Researcher: What surface does this minibinder cover on its target, an AAA family ATPase from Actinomycetes?

The target sequence is: MARCVLMCGLAGAGKSTVARALEADGWLRLSIDVDAWEQGYRQHPLPGDVRDRVVDAHRDRLVVALSREADAVVDYSFWSRAMRDEFRRLAASAGARVTVAFLDVPLATLRDRLDVRATGAPAPDAIDVPAALLDTYAAGFERPASDETDVITAPDAGDMLAALRR

The starting binder is: SLLKAQLEALEDFLEEYKEKNEEGDPNVFDFLFDYFDDNDALGILQALGASDDEYLREKAKELTDAFLEIFEEKAKKQ

The predicted pose of the binder on its target:
Amino acid sequence: MARCVLMCGLAGAGKSTVARALEADGWLRLSIDVDAWEQGYRQHPLPGDVRDRVVDAHRDRLVVALSREADAVVDYSFWSRAMRDEFRRLAASAGARVTVAFLDVPLATLRDRLDVRATGAPAPDAIDVPAALLDTYAAGFERPASDETDVITAPDAGDMLAALRR
Amino acid sequence: SLLKAQLEALEDFLEEYKEKNEEGDPNVFDFLFDYFDDNDALGILQALGASDDEYLREKAKELTDAFLEIFEEKAKKQ
């Protein structure tokens, strides 16, 4: 029975760290950036229509891979319940066991990670834009609900990988 | 010029989000959040807001306010 892991969490939570580690273990990693690169799109941010085409292709690739007993990780945010449920149905249709890997990183930790990226002397009238936006972005996140019985929650990538590799 | 290109890309994305939202795209919020994650939108907004260029700082505030409104509306619906 193939395994399908859906990454879940806020920006900066460590989702791609987990997904790349599973890829190194031999899993198919579905990544928007990687597949856009293969289609010739090297620019960031990606055009939204390019992203939509990549995600549509990922649905087909996922079903094919899982039906052939390949393990797969879908390296998205899986921010919405609806998107988690859609990919659960796709993976189940291919006979896979689904796990949602929820990286529940404390918001203060995510803020610290953003501050580290903003290196250098602050401008005198600099605006603290990411801090204000991070809070509202996190409040909009549809956290996995108690009836989602396939969720593994961990506070960081290391703990998540340990749980997924058991 | 690099920051200006990143600003223009964020403005283009916001316009495309608005079009998808008006069309009733059922996946519009995953489109939004995955874009933020994949493209380091928070980091780009931070760099624009910390720029020595007053125009870029002003635009960063405008974009932040627009995204704040979007995320606040989504959070209230939960």

Modeller: It covers the target's loops around P45 and W79, the helical stretch from V129 to G140, and charged residues including K15, R51 and R117. All structures and binding effects here are computed and have not been tested experimentally.

Researcher: The best design so far is our template. Does the F33→N, Y35→H mutant gain or lose affinity against it?

Modeller: It is predicted to lose affinity. N33 hydrogen-bonds to target S77 and Y137 but gives up phenylalanine's contact with G140. H35 stays against target P45 and bonds to the L46 backbone. The new bonds may not repay the lost ring, though either substitution could be responsible.

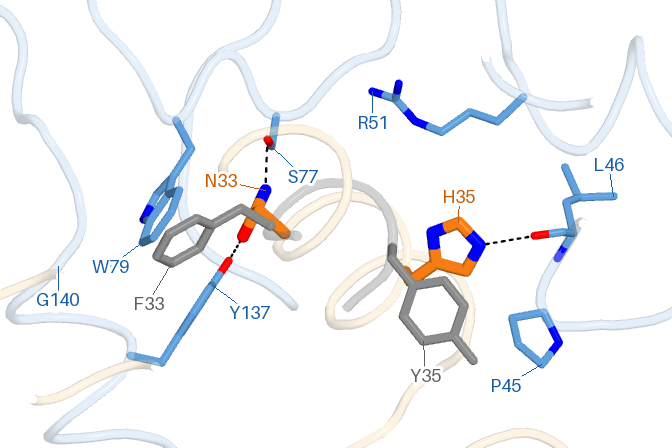
F33→N and Y35→H near target P45, W79 and Y137, with old side chains gray, new ones orange and target residues blue. In every panel, a dashed line is a polar contact in that particular model; the text follows the consensus of the predictions, so the two can differ.

Researcher: Will E16→K with F71→K let the binder engage more strongly?

Modeller: No, far less strongly, the prediction says. E16 bonds to the target's G48 backbone, and F71 lies against its L133, T136 and Y137. Lysines plausibly suit neither site, but the mutant cannot be placed reliably.

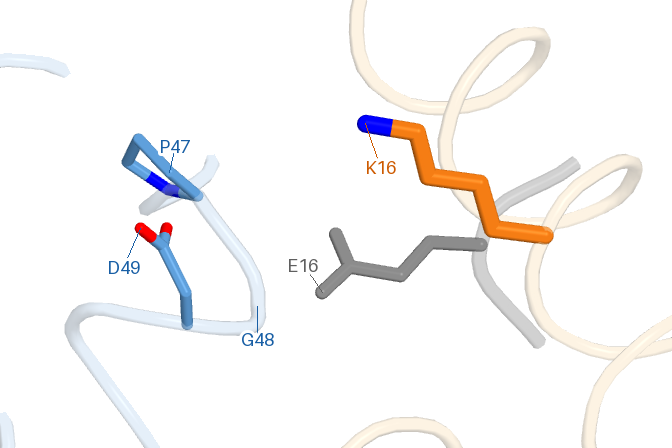
E16→K overlaid on the earlier pose, near target P47, G48 and D49.

Researcher: True or false: E16→D, F29→L and L42→V together weaken binding.

Modeller: True, as modelled. The shorter D16 loses the bond to target G48, and L29 loses contact with target W79. V42 keeps target L114 and L133 and adds P130. Reduced reach at 16 or 29 may be the cost.

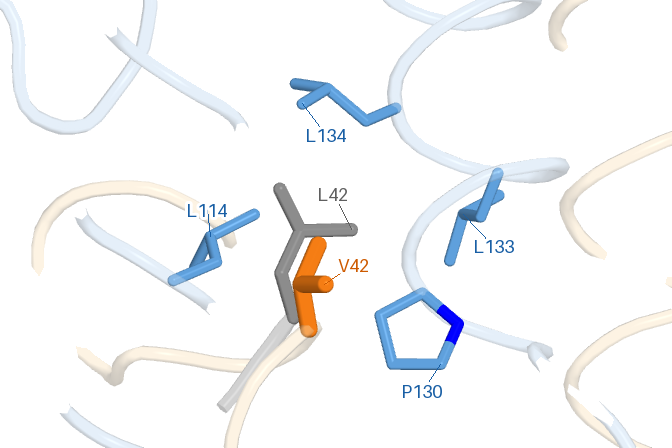
L42→V beside target L114, P130 and L133.

Researcher: Which binds more strongly, the template or the A5→E, K18→E mutant?

Modeller: The mutant is predicted to, and becomes the template. Neither position holds a steady target contact before or after. Binder D30 gains a hydrogen bond to target W79 while other contacts lapse, so the interface offers no clear explanation.

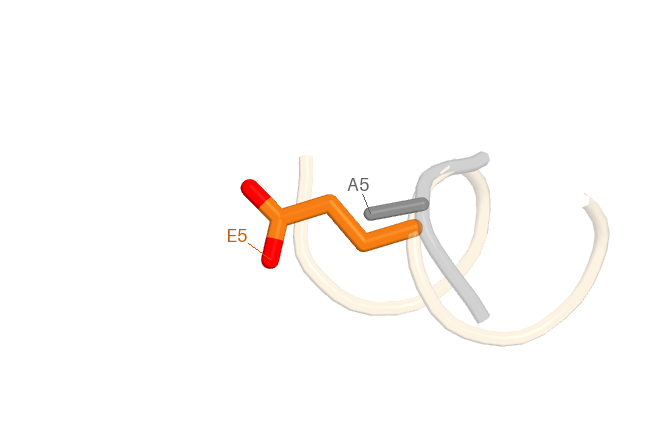
A5→E with the old binder overlaid on the new pose and no target residue close enough to draw.

Researcher: Does F33→I gain or lose affinity?

Modeller: It loses a great deal of predicted affinity. In this template F33 touches target W79, Y137, G140 and F141, whereas isoleucine reaches only the first two. Hydrophobicity alone seems insufficient without the broad, flat ring.

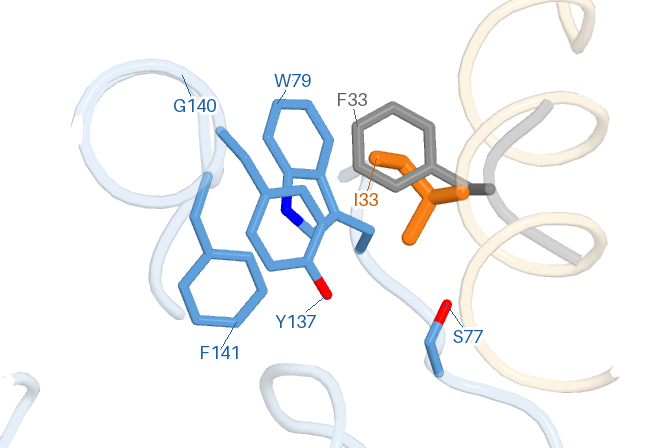
F33→I among target W79, Y137, G140 and F141.

Researcher: Will D40→W strengthen engagement?

Modeller: No, modelled binding is much weaker. D40, in a binder loop, forms a salt bridge with target R117. Tryptophan removes the charge and finds no lasting partner, suggesting that this ion pair matters.

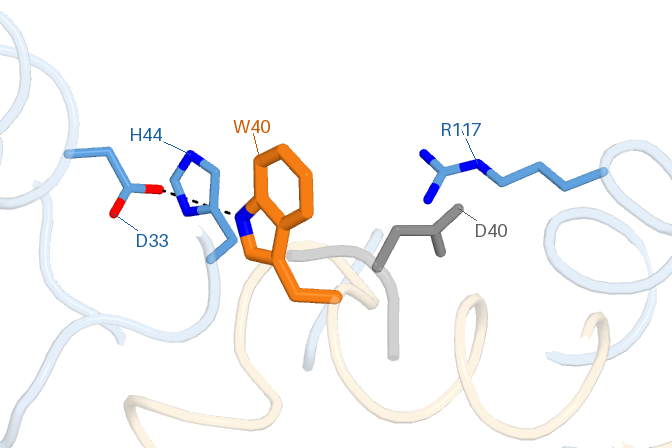
D40→W near target D33, H44 and R117.

Researcher: True or false: K74→R makes a weaker binder.

Modeller: True, by prediction. Arginine keeps the contact with target W79 and the salt bridge to E142, but neither rests against G140 nor bonds to its backbone. Its bulkier tip may fit less well.

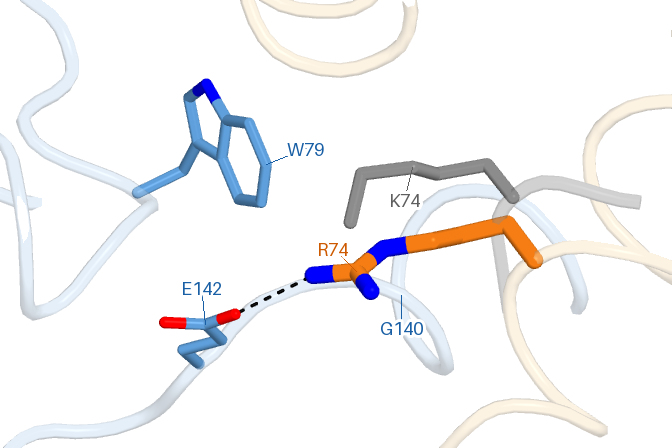
K74→R beside target W79, G140 and E142.

Researcher: How does L45→K rank against the template?

Modeller: The template is predicted to bind far more strongly. L45, in binder helix 3, meets target V129 in the starting design. A charge probably disrupts that nonpolar pairing, though the mutant's position is too uncertain to tell.

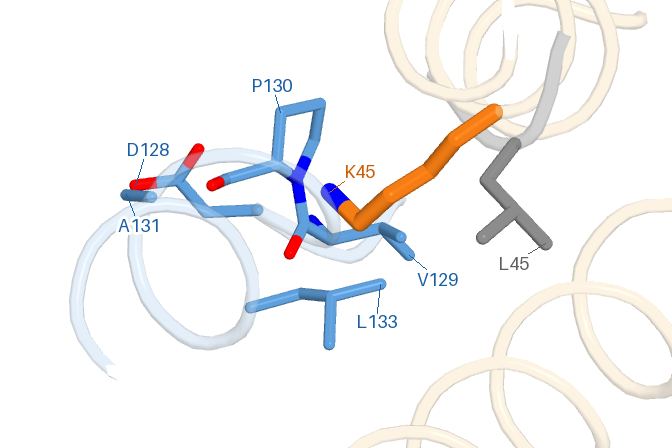
L45→K overlaid on the earlier pose, near target V129, P130 and L133.

Researcher: Is Q46→E a gain or a loss?

Modeller: A predicted loss. Glutamate retains glutamine's contacts with target A118 and P130 and adds L114, but brings a negative charge close to D115. Repulsion is the likely cost.

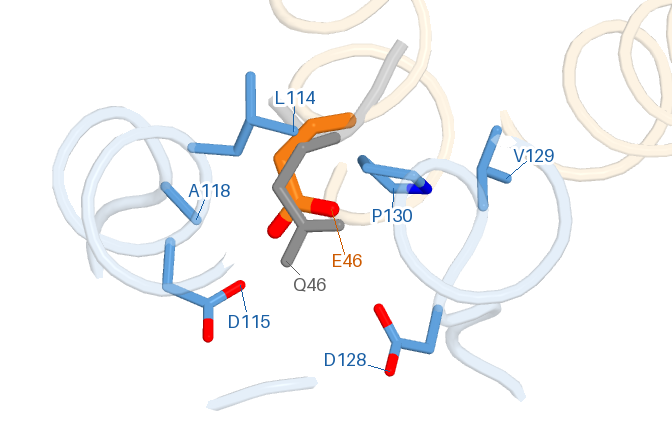
Q46→E near target L114, D115, A118 and P130.

Researcher: Will F33→E with L68→M tighten binding?

Modeller: No, it is expected to loosen. E33 hydrogen-bonds to target S77 and Y137 but loses G140 and F141. M68 keeps leucine's contacts with target A132, L133 and T136. That points toward position 33, without isolating it.

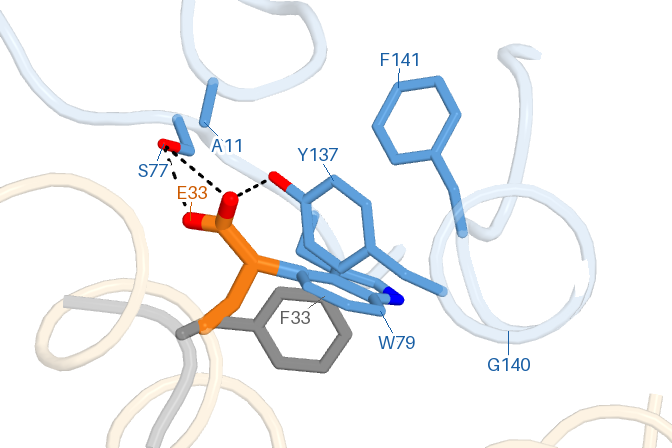
F33→E among target S77, W79, Y137 and F141.

Researcher: True or false: K74→N weakens binding.

Modeller: True, in the prediction. Asparagine still touches target W79 and bonds to the G140 backbone, but loses the E142 salt bridge and, like arginine, the close fit against G140. Lysine seems to combine the needed shape and charge.

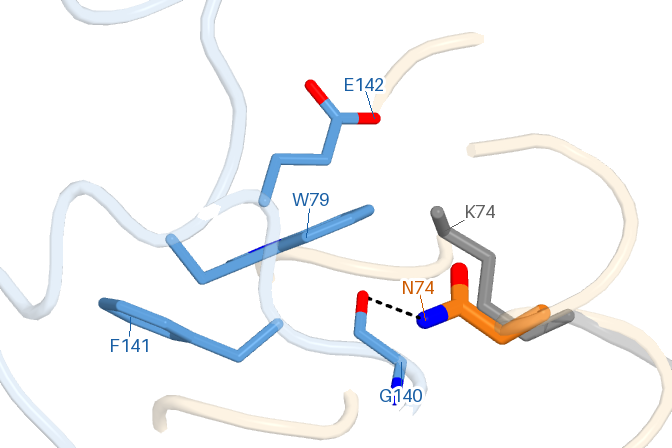
K74→N beside target W79, G140 and E142.

Researcher: Which is stronger, the template or F13→I with G49→L?

Modeller: The template, as computed. I13 sits closer against target P45. G49 skims target A126, I127 and V129, while leucine meets P130 instead, and binder R57 loses its salt bridge to target D125. Added bulk may displace this region, but the substitutions are not separated.

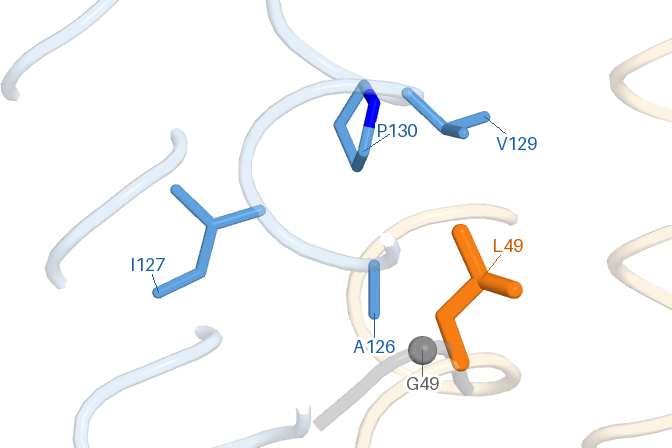
G49→L near target A126, I127, V129 and P130.

Researcher: Does F31→Q gain or lose affinity?

Modeller: It gains predicted affinity and becomes the template. By this stage F31, in binder helix 2, only grazes target G48. Glutamine settles against G48 and hydrogen-bonds to target D52. An amide apparently suits this charged patch better than an underused ring.

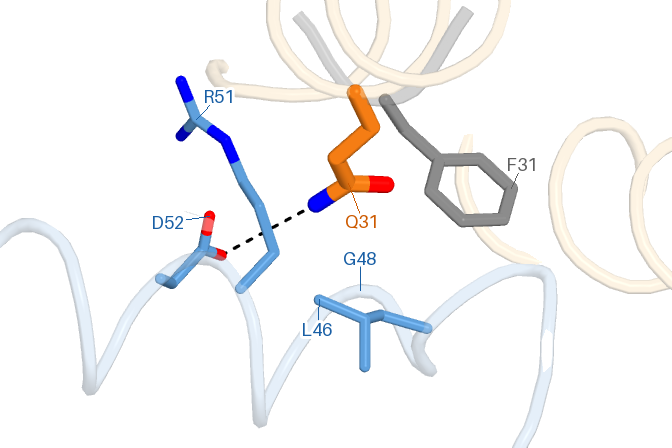
F31→Q near target G48, R51 and D52.

Researcher: Will L68→V let the binder engage more strongly?

Modeller: Yes, according to the model, so it carries forward. Valine, in binder helix 4, keeps target L133 and T136 but releases A132, while binder L45 regains target V129. The smaller side chain may let the helices seat better.

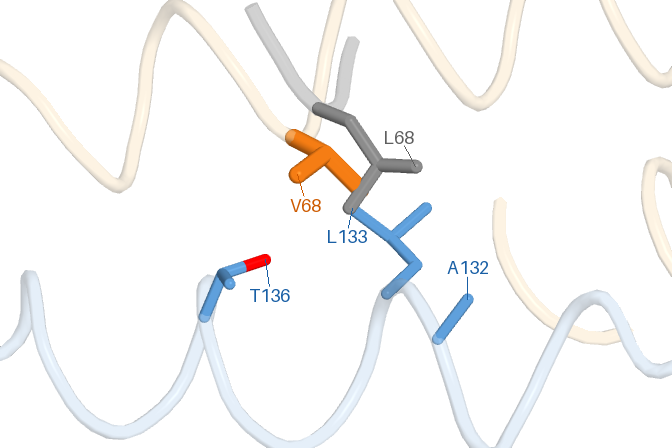
L68→V beside target A132, L133 and T136.

Researcher: True or false: A9→S, Q46→S and E72→R together weaken binding.

Modeller: False, predicted binding strengthens, and this mutant is the new template. S9 turns alanine's glancing contact into a hydrogen bond with the target's H44 backbone. S46 gives up glutamine's bond to the target's L114 backbone and only brushes that area. R72 touches target T136, as glutamate does. No single substitution can take the credit.

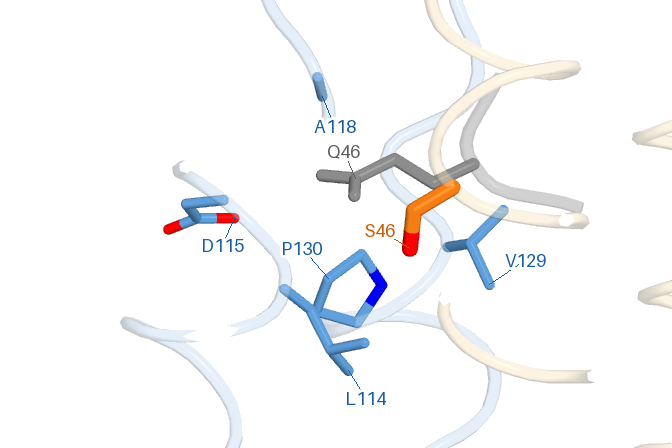
Q46→S near target L114, V129 and P130.

Researcher: How does F33→M rank against the template?

Modeller: The template has the stronger predicted binding. Methionine keeps target W79 and Y137 but misses G140 and F141, so a flexible nonpolar chain seems unable to stand in for the ring.

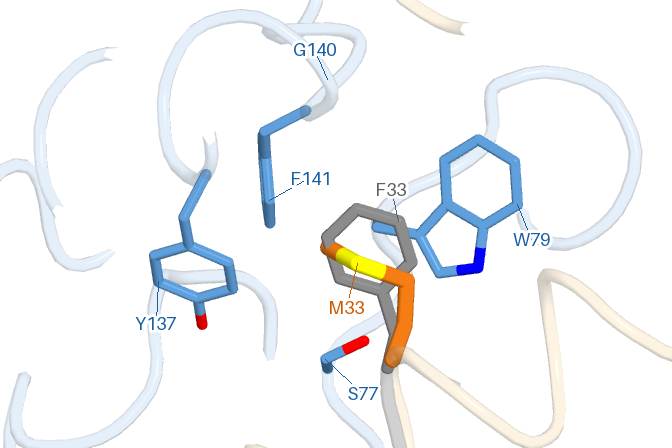
F33→M among target W79, Y137, G140 and F141.

Researcher: Which design is best overall?

Modeller: The one carrying A5→E, A9→S, K18→E, F31→Q, Q46→S, L68→V and E72→R. It is predicted to bind far better than the start, with a confidently modelled interface.

Its sequence is: SLLKEQLESLEDFLEEYEEKNEEGDPNVFDQLFDYFDDNDALGILSALGASDDEYLREKAKELTDAFVEIFREKAKKQ

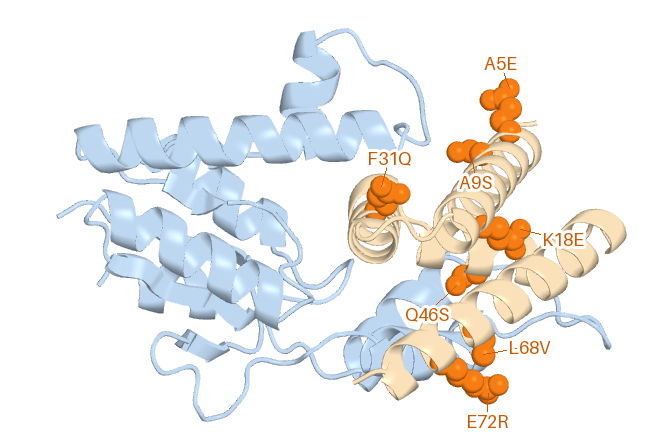
The final complex, with the target pale blue, the binder pale orange and substituted side chains as orange spheres.

Researcher: What does this target want from a binder?

Modeller: The predictions favor a nonpolar center, with binder F33 spanning target W79, Y137, G140 and F141, L45 against V129, and a compact V68 against L133. Binder F36, L42 and F71 also line this surface, though none is tested alone.

Around it, they favor matched polar partners: binder D40 for target R117, K74 for G140 and E142, and Q31 for D52. Binder D34 and D37, never varied, pair with target R51 and K15.

They disfavor replacing the ring at binder position 33, putting lysine at 45, placing an acid at 46 beside target D115, trading the charge at 40 for bulk, and exchanging K74, even for arginine.